User: How can a small helical binder cover a patch of exposed hydrophobic side chains while accommodating the polar and charged ones among them? The site is on a carboxymuconolactone decarboxylase-like domain-containing protein.

Target: MNEEKETCQVKQETAAGNREKLSIYENESIRSNIEQLTIELSEQKEFNHFILDEKQKAISTLSSLITKGNCDEELKTHFEQALHIGLSVIEIMEIIKHCTKVAGFPHSINALFIFQNLLDENK

Starting binder: MDERTRELFEEAKAEAASEGIRRKIEVDPGITLEEIARIAKGFKRLFADQADRDGLSPEEKERSRRLFRRIFVEKLADFNPEVARIFEEVFA

This is the structural model for those sequences.
Amino acid sequence: MNEEKETCQVKQETAAGNREKLSIYENESIRSNIEQLTIELSEQKEFNHFILDEKQKAISTLSSLITKGNCDEELKTHFEQALHIGLSVIEIMEIIKHCTKVAGFPHSINALFIFQNLLDENK
Amino acid sequence: MDERTRELFEEAKAEAASEGIRRKIEVDPGITLEEIARIAKGFKRLFADQADRDGLSPEEKERSRRLFRRIFVEKLADFNPEVARIFEEVFA
Repeated sequence: MNEEKETCQVKQETAAGNREKLSIYENESIRSNIEQLTIELSEQKEFNHFILDEKQKAISTLSSLITKGNCDEELKTHFEQALHIGLSVIEIMEIIKHCTKVAGFPHSINALFIFQNLLDENK
Repeated sequence: MDERTRELFEEAKAEAASEGIRRKIEVDPGITLEEIARIAKGFKRLFADQADRDGLSPEEKERSRRLFRRIFVEKLADFNPEVARIFEEVFA
């Protein structure tokens, strides 16, 4: 039994998986959708057994602390951890700005003050 | 931190502050221009106090103030030109 190889058509509807015999397919639309889903799942294989990586978890934690408010010391600690994990200054600023829509400007402004001060302390 | 990064912080603060002002005015239909002017003075002081705590040089303070004022007033003018004029006057 041969597996039919497709040049990667991850953005395309046509692909054959393990099967060589496309002419056997009775419903090309259904098979094409299944093959596309299989390609999309394969592209996600680089995700490990955890769906969220460390950066994604850090984003979630920062967003929660920013929105909760009154967590200045904990927020500063998590900004430090986010930088250590490899989030850039720009990415962290975007997280804070994004939270304004939900948390409101007092929490976002406070977070910007804390983060800016942290960067000044560390030179 | 480098100057580019400081500018990004001022842009972010101005964007967040303008959104906050817009929402405050939208939920308070009875707000007066005098109350808006008091809010504007409070913001000016808040940012000036933060600049002092951050140890900014006079040149840095002025550059940040100009950038913040421009972005902040532009955002407010899209929402309400009279509010923007009050803030521009207070931040002048």

Advisor: It has to bury greasy surface without stranding polar groups. Here the binder's first two helices lie against a mostly helical site. All structures and binding effects that follow are computed, not measured.

User: The first step swaps binder Ala12→Gln and Asp54→Met. Ala12 touches target Lys97 and Leu112, while Asp54 has no steady partner. Does predicted binding improve, weaken or hold?

Advisor: It is predicted to improve greatly, and this becomes the parent sequence. Gln12 keeps those neighbors and hydrogen-bonds to the backbone of target Met93. Met54 reaches target Gln116 and Asp120, perhaps helped by shedding a negative charge near that aspartate. Neither swap can be credited alone.

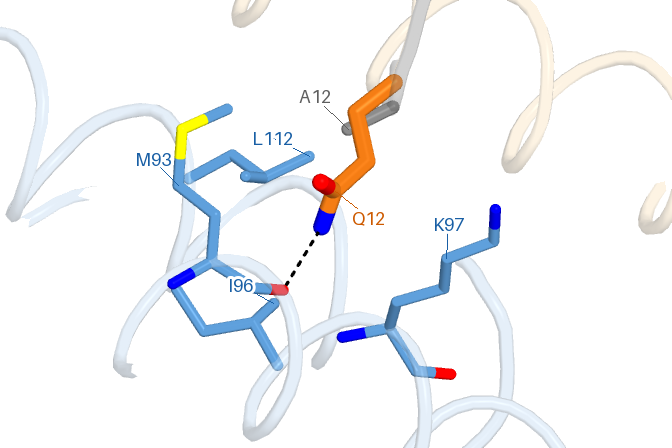
Ala12→Gln beside target Met93, Lys97 and Leu112, with the old side chain gray, the new one orange and target residues blue. Here and below, any dashes link polar atoms that lie close in one sampled model; the text follows the consensus of the predictions, so the two can differ.

User: Binder Phe9 nestles among target Met93, Leu112, Phe115, Gln116 and Leu119. How does Phe9→Pro alter the interaction?

Advisor: Its predicted strength is about the same, and the parent stays. However, Pro9 has no steady contact and the binder sits differently, so this does not show that the ring is dispensable in the original pose.

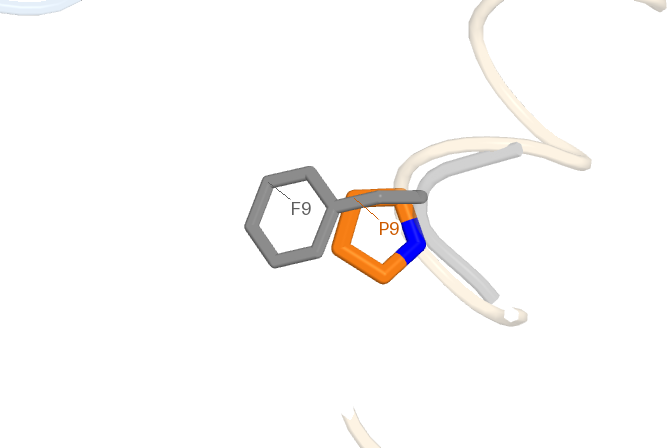
Phe9→Pro, with the old binder overlaid on the new pose.

User: Binder Lys13 touches target Leu112 and Phe113 and hydrogen-bonds to Gln116. Binder Gln50 touches Phe113 and hydrogen-bonds to Gln116 and Asn117. Is Lys13→Tyr with Gln50→Ser expected to bind worse than the parent?

Advisor: Yes, far worse in the prediction, with no reliable placement of the binder. A rigid ring and a short serine may be unable to replace long, polar-tipped side chains.

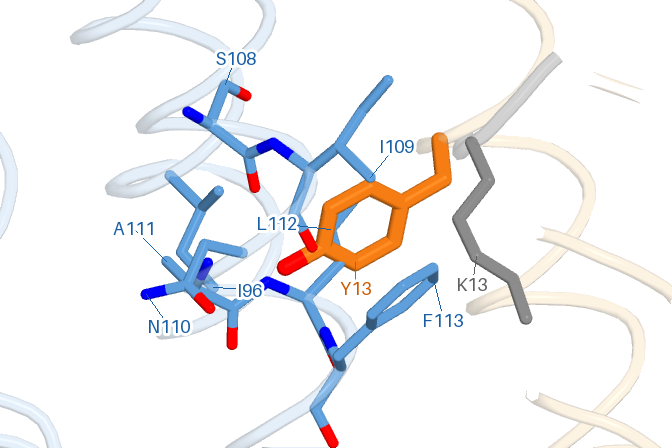
Lys13→Tyr overlaid on the earlier pose, near target Ile109, Leu112 and Phe113.

User: Binder Glu15 forms a salt bridge with target Lys97, and binder Leu46 rests against Phe113. Do Glu15→Arg and Leu46→Lys help or hurt?

Advisor: They are predicted to hurt. Arg15 loses the bridge, while Lys46 still touches Phe113. Either a positive charge near Lys97 or a new charge beside the ring could be responsible.

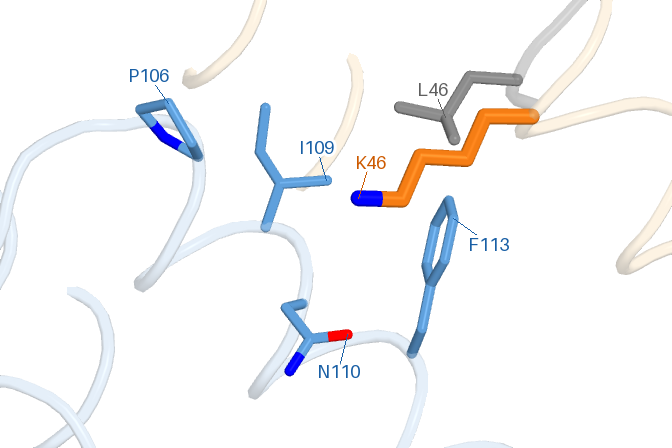
Leu46→Lys near target Ile109 and Phe113.

User: Phe9 still fills its pocket around target Met93 and Phe115, and Gln50 still bonds to Gln116 and Asn117. What is the estimate for Phe9→Leu with Gln50→Trp?

Advisor: Predicted binding is much impaired, and no dependable pose emerges. Leucine may underfill the pocket, or tryptophan may crowd a polar spot.

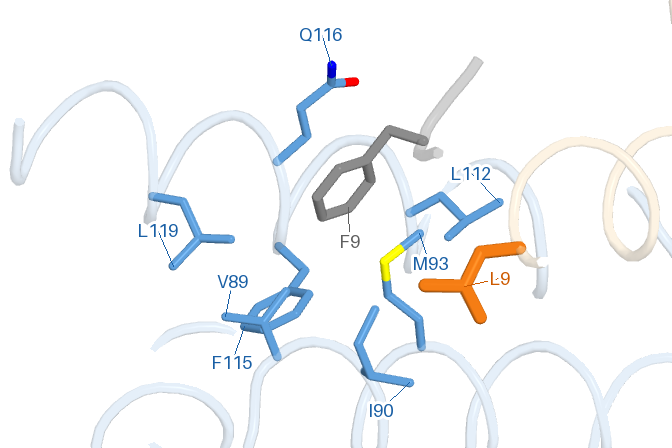
Phe9→Leu overlaid on the earlier pose, among target Met93, Leu112, Phe115 and Leu119.

User: Binder Arg53 has no lasting hold on the target. What does Arg53→His do to the interaction?

Advisor: The modelled interaction is diminished. His53 reaches target Phe113 and binder Phe47 gains Ile109, so the contacts do not explain the decline.

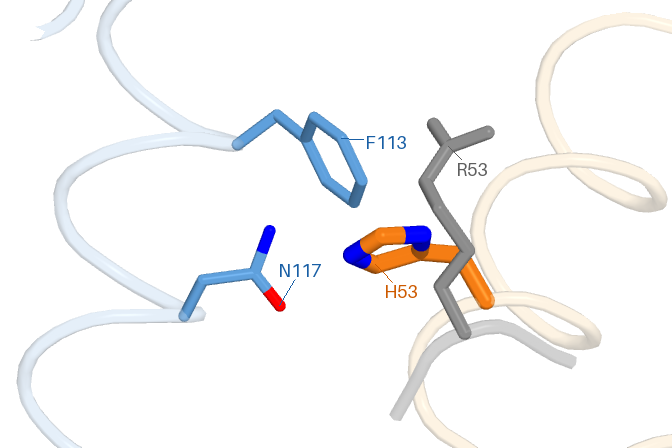
Arg53→His near target Phe113 and Asn117.

User: Binder Gly20 grazes target Phe105, and binder Phe47 leans on Phe113. Is Gly20→Asn with Phe47→Leu predicted to bind worse?

Advisor: Yes, it is expected to bind far worse. Asn20 meets Phe105, and Leu47 touches Phe105 and Ile109 instead of Phe113. Binder Lys13 also leaves Phe113. Uncovering that ring may be costly, though either swap could be the cause.

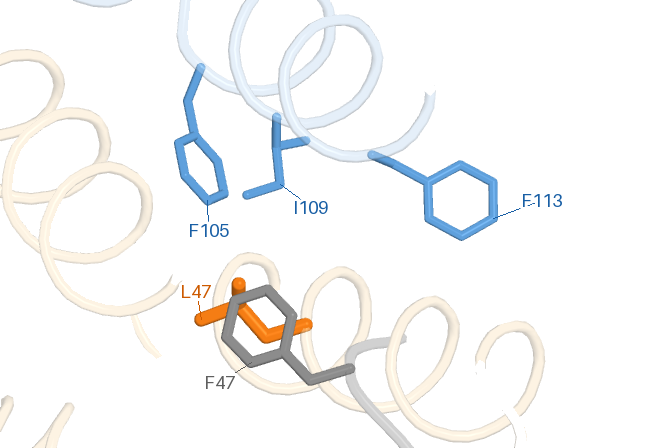
Phe47→Leu with target Phe105, Ile109 and Phe113.

User: Binder Ala16 touches target Ile109, while Lys13 and Gln50 both contact Phe113 and Gln116. Do Lys13→Asp, Ala16→Glu and Gln50→Thr help or hurt?

Advisor: They hurt badly in the prediction, leaving the binder's position uncertain. Acids facing hydrophobic surface are probably expensive to bury, and the shorter residues at 13 and 50 may miss Gln116.

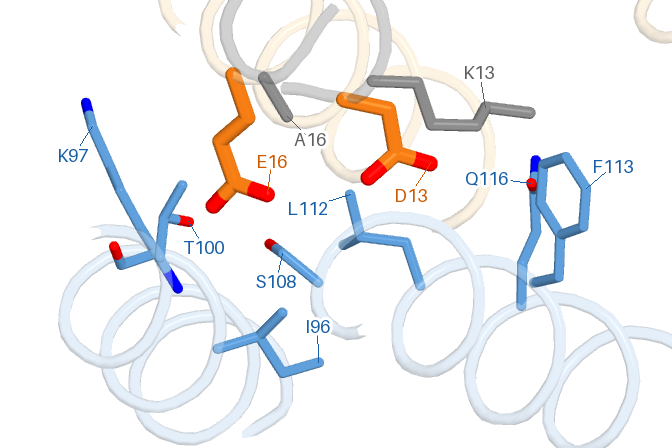
Lys13→Asp and Ala16→Glu overlaid on the earlier pose, near target Ser108, Leu112, Phe113 and Gln116.

User: Ala16's only steady partner is target Ile109. Is Ala16→Ile expected to improve, impair or maintain binding?

Advisor: It is predicted to improve binding, and the variant becomes the parent sequence. Ile16 spans target Phe105, Ser108 and Ile109, and binder Leu46 now reaches Phe105 too. The larger hydrophobic side chain seems to fill space that alanine leaves empty.

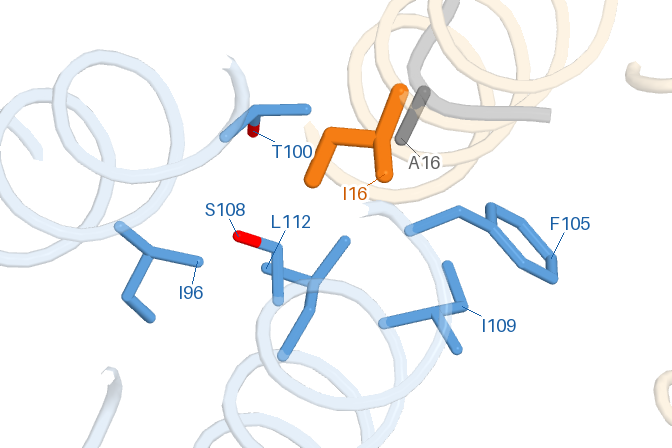
Ala16→Ile among target Phe105, Ser108, Ile109 and Leu112.

User: Binder Phe43 lies against target Phe105. How does Phe43→Leu change the interaction?

Advisor: It is predicted to weaken. Leu43 still touches Phe105, but binder Leu46 loses that ring and binder Glu19 loses Thr100. The cost may lie in this shift of the neighbors.

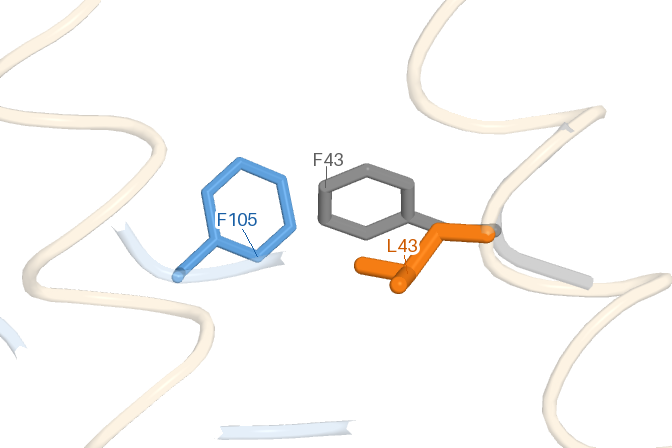
Phe43→Leu beside target Phe105.

User: Leu46 contacts both target Phe105 and Phe113. Is Leu46→Gly expected to bind worse than the parent?

Advisor: Yes, much worse as modelled. Gly46 makes no steady contact, and Gln50 loses its bond to target Gln116. New salt bridges elsewhere do not compensate. Glycine removes cover from both rings and may also loosen the second helix.

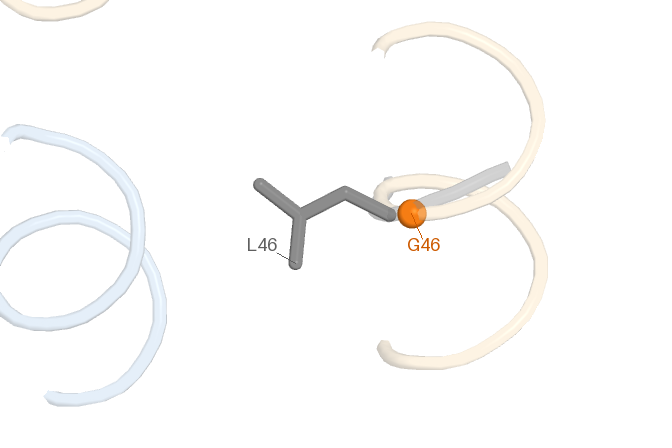
Leu46→Gly, with the old binder overlaid on the new pose.

User: Binder Glu7, in the first helix, and Phe72, in the third, make no steady target contact. Do Glu7→Ala and Phe72→Leu help or hurt?

Advisor: Neither, by prediction, so the parent stays. The replacements also stay clear of the target, which probably explains the tie.

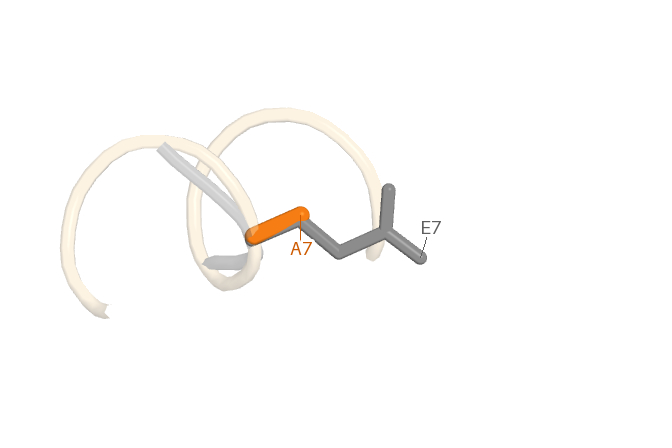
Glu7→Ala, with no target residue close enough to draw.

User: Phe9 remains surrounded by target Met93, Leu112, Phe115, Gln116 and Leu119. What is the estimate for Phe9→Trp?

Advisor: Binding is expected to suffer greatly. Trp9 keeps the same neighbors, but binder Met1 loses Leu119, Gln12 loses its backbone bond, and Met54 loses Asp120. The bigger ring may push the binder out of its seat.

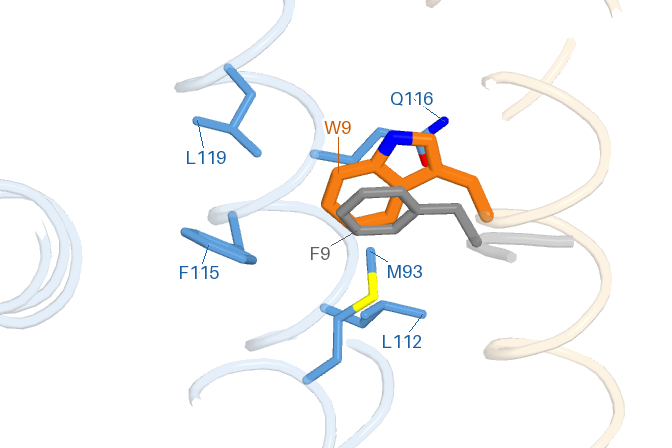
Phe9→Trp among target Met93, Leu112, Phe115, Gln116 and Leu119.

User: Lys13 now lies along target Ile109, Leu112 and Phe113, and Gln50 touches Phe113. Both hydrogen-bond to Gln116. How do Lys13→Ser and Gln50→Met alter the interaction?

Advisor: The computed interaction is sharply diminished. Ser13 only brushes the hydrophobic residues, Met50 settles against Ile109, Asn110 and Phe113, and neither bonds to Gln116. Those bonds probably matter, but no step changes 13 or 50 alone.

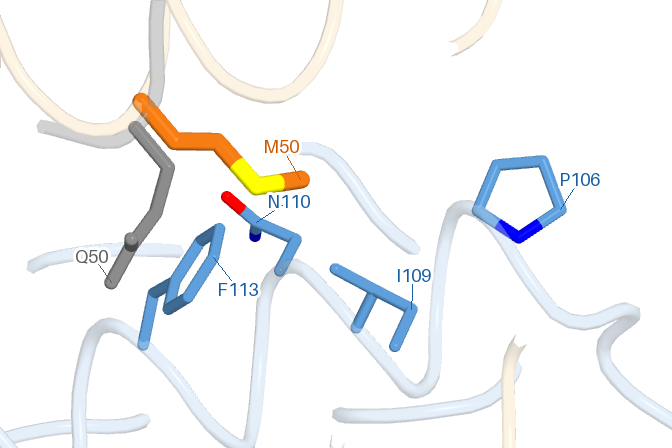
Gln50→Met near target Ile109, Asn110 and Phe113, with the old binder overlaid on the new pose.

User: Binder Gln12 bonds to the backbone of target Met93 and touches Leu112, Arg23 has no steady partner, and Phe43 meets Phe105. Is the variant with Gln12→Ala, Arg23→Gln and Phe43→Lys expected to bind worse?

Advisor: No, it is predicted to bind better, giving a new parent sequence. Ala12 touches target Lys97 and Leu112, and binder Leu8 settles against Ile90 and Met93. Gln23 hydrogen-bonds to the backbone of Thr100, while Lys43 keeps contact with Phe105, presumably through its carbon chain. No single swap can claim the gain, but Gln12 and Phe43 both appear replaceable in this combination.

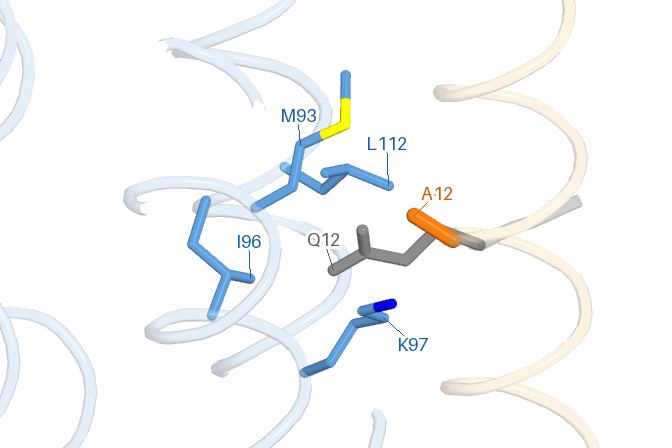
Gln12→Ala beside target Met93, Lys97 and Leu112.

User: Binder Arg53 just skims target Phe113, and Pro81, in the fourth helix, has no steady contact. Do Arg53→Lys and Pro81→Glu help or hurt?

Advisor: Neither is the prediction, and the parent is kept. Lys53 and Glu81 form no lasting target contacts, so little seems to change at the interface.

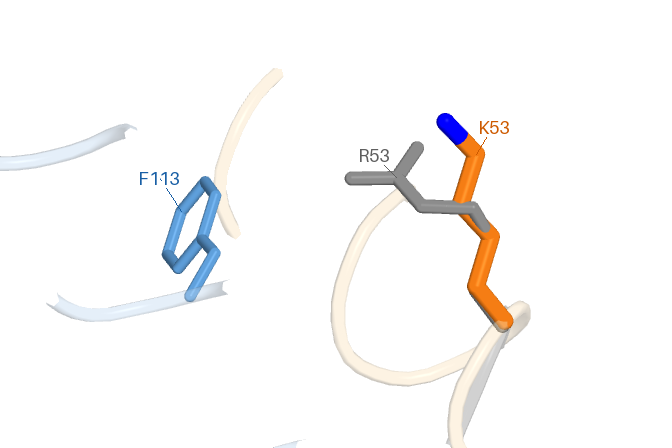
Arg53→Lys near target Phe113.

User: Binder Ile25, in the first helix, does not steadily touch the target. Is Ile25→Met predicted to improve, impair or maintain binding?

Advisor: It is expected to maintain binding, and the parent stands. Met25 is also off the interface, where one hydrophobic residue can plausibly replace another.

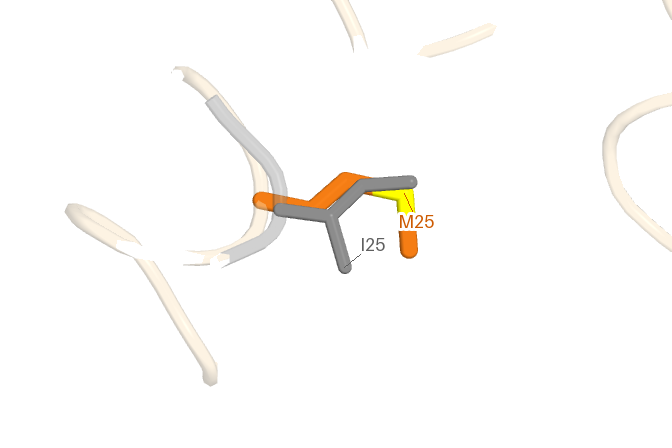
Ile25→Met, with no target residue close enough to draw.

User: Which design is best overall?

Advisor: The one carrying Ala16→Ile, Arg23→Gln, Phe43→Lys and Asp54→Met, with position 12 back to alanine. It is predicted to bind far better than the start, with a confidently modelled interface.

Final binder: MDERTRELFEEAKAEIASEGIRQKIEVDPGITLEEIARIAKGKKRLFADQADRMGLSPEEKERSRRLFRRIFVEKLADFNPEVARIFEEVFA

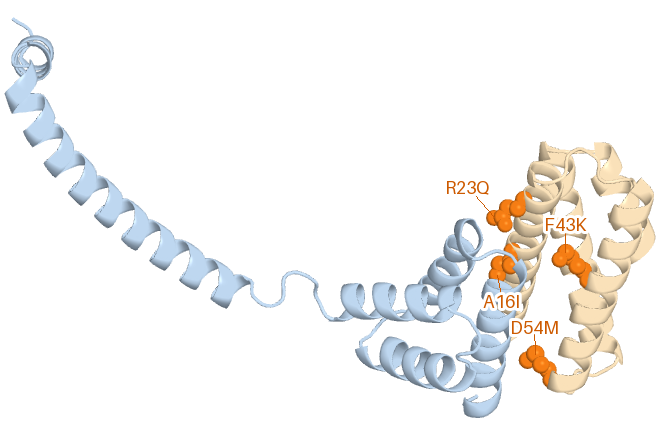
The final complex, with the target pale blue, the binder pale orange and side chains that differ from the start as orange spheres.

User: What does this target want from a binder?

Advisor: The predictions favor well-fitted hydrophobic cover. On the binder's first helix, Phe9 fills the pocket by target Met93, Leu112, Phe115 and Leu119, and Ile16 covers Phe105 and Ile109. On the second, Leu46 and Phe47 cover target Phe105 and Phe113.

Around that core, they favor long side chains with polar tips: binder Lys13 and Gln50 for target Gln116, Glu15 for Lys97, and Gln23 for the Thr100 backbone. Binder Met54 adds cover over Gln116 and Asp120. Support for these residues, and for Phe47, comes from combined swaps and is less certain.

They argue against tryptophan at binder position 9, leucine at 43, glycine at 46 and histidine at 53. More tentatively, avoid acids facing the hydrophobic patch, a positive charge opposite target Lys97, and swaps that give up the hydrogen bonds to Gln116.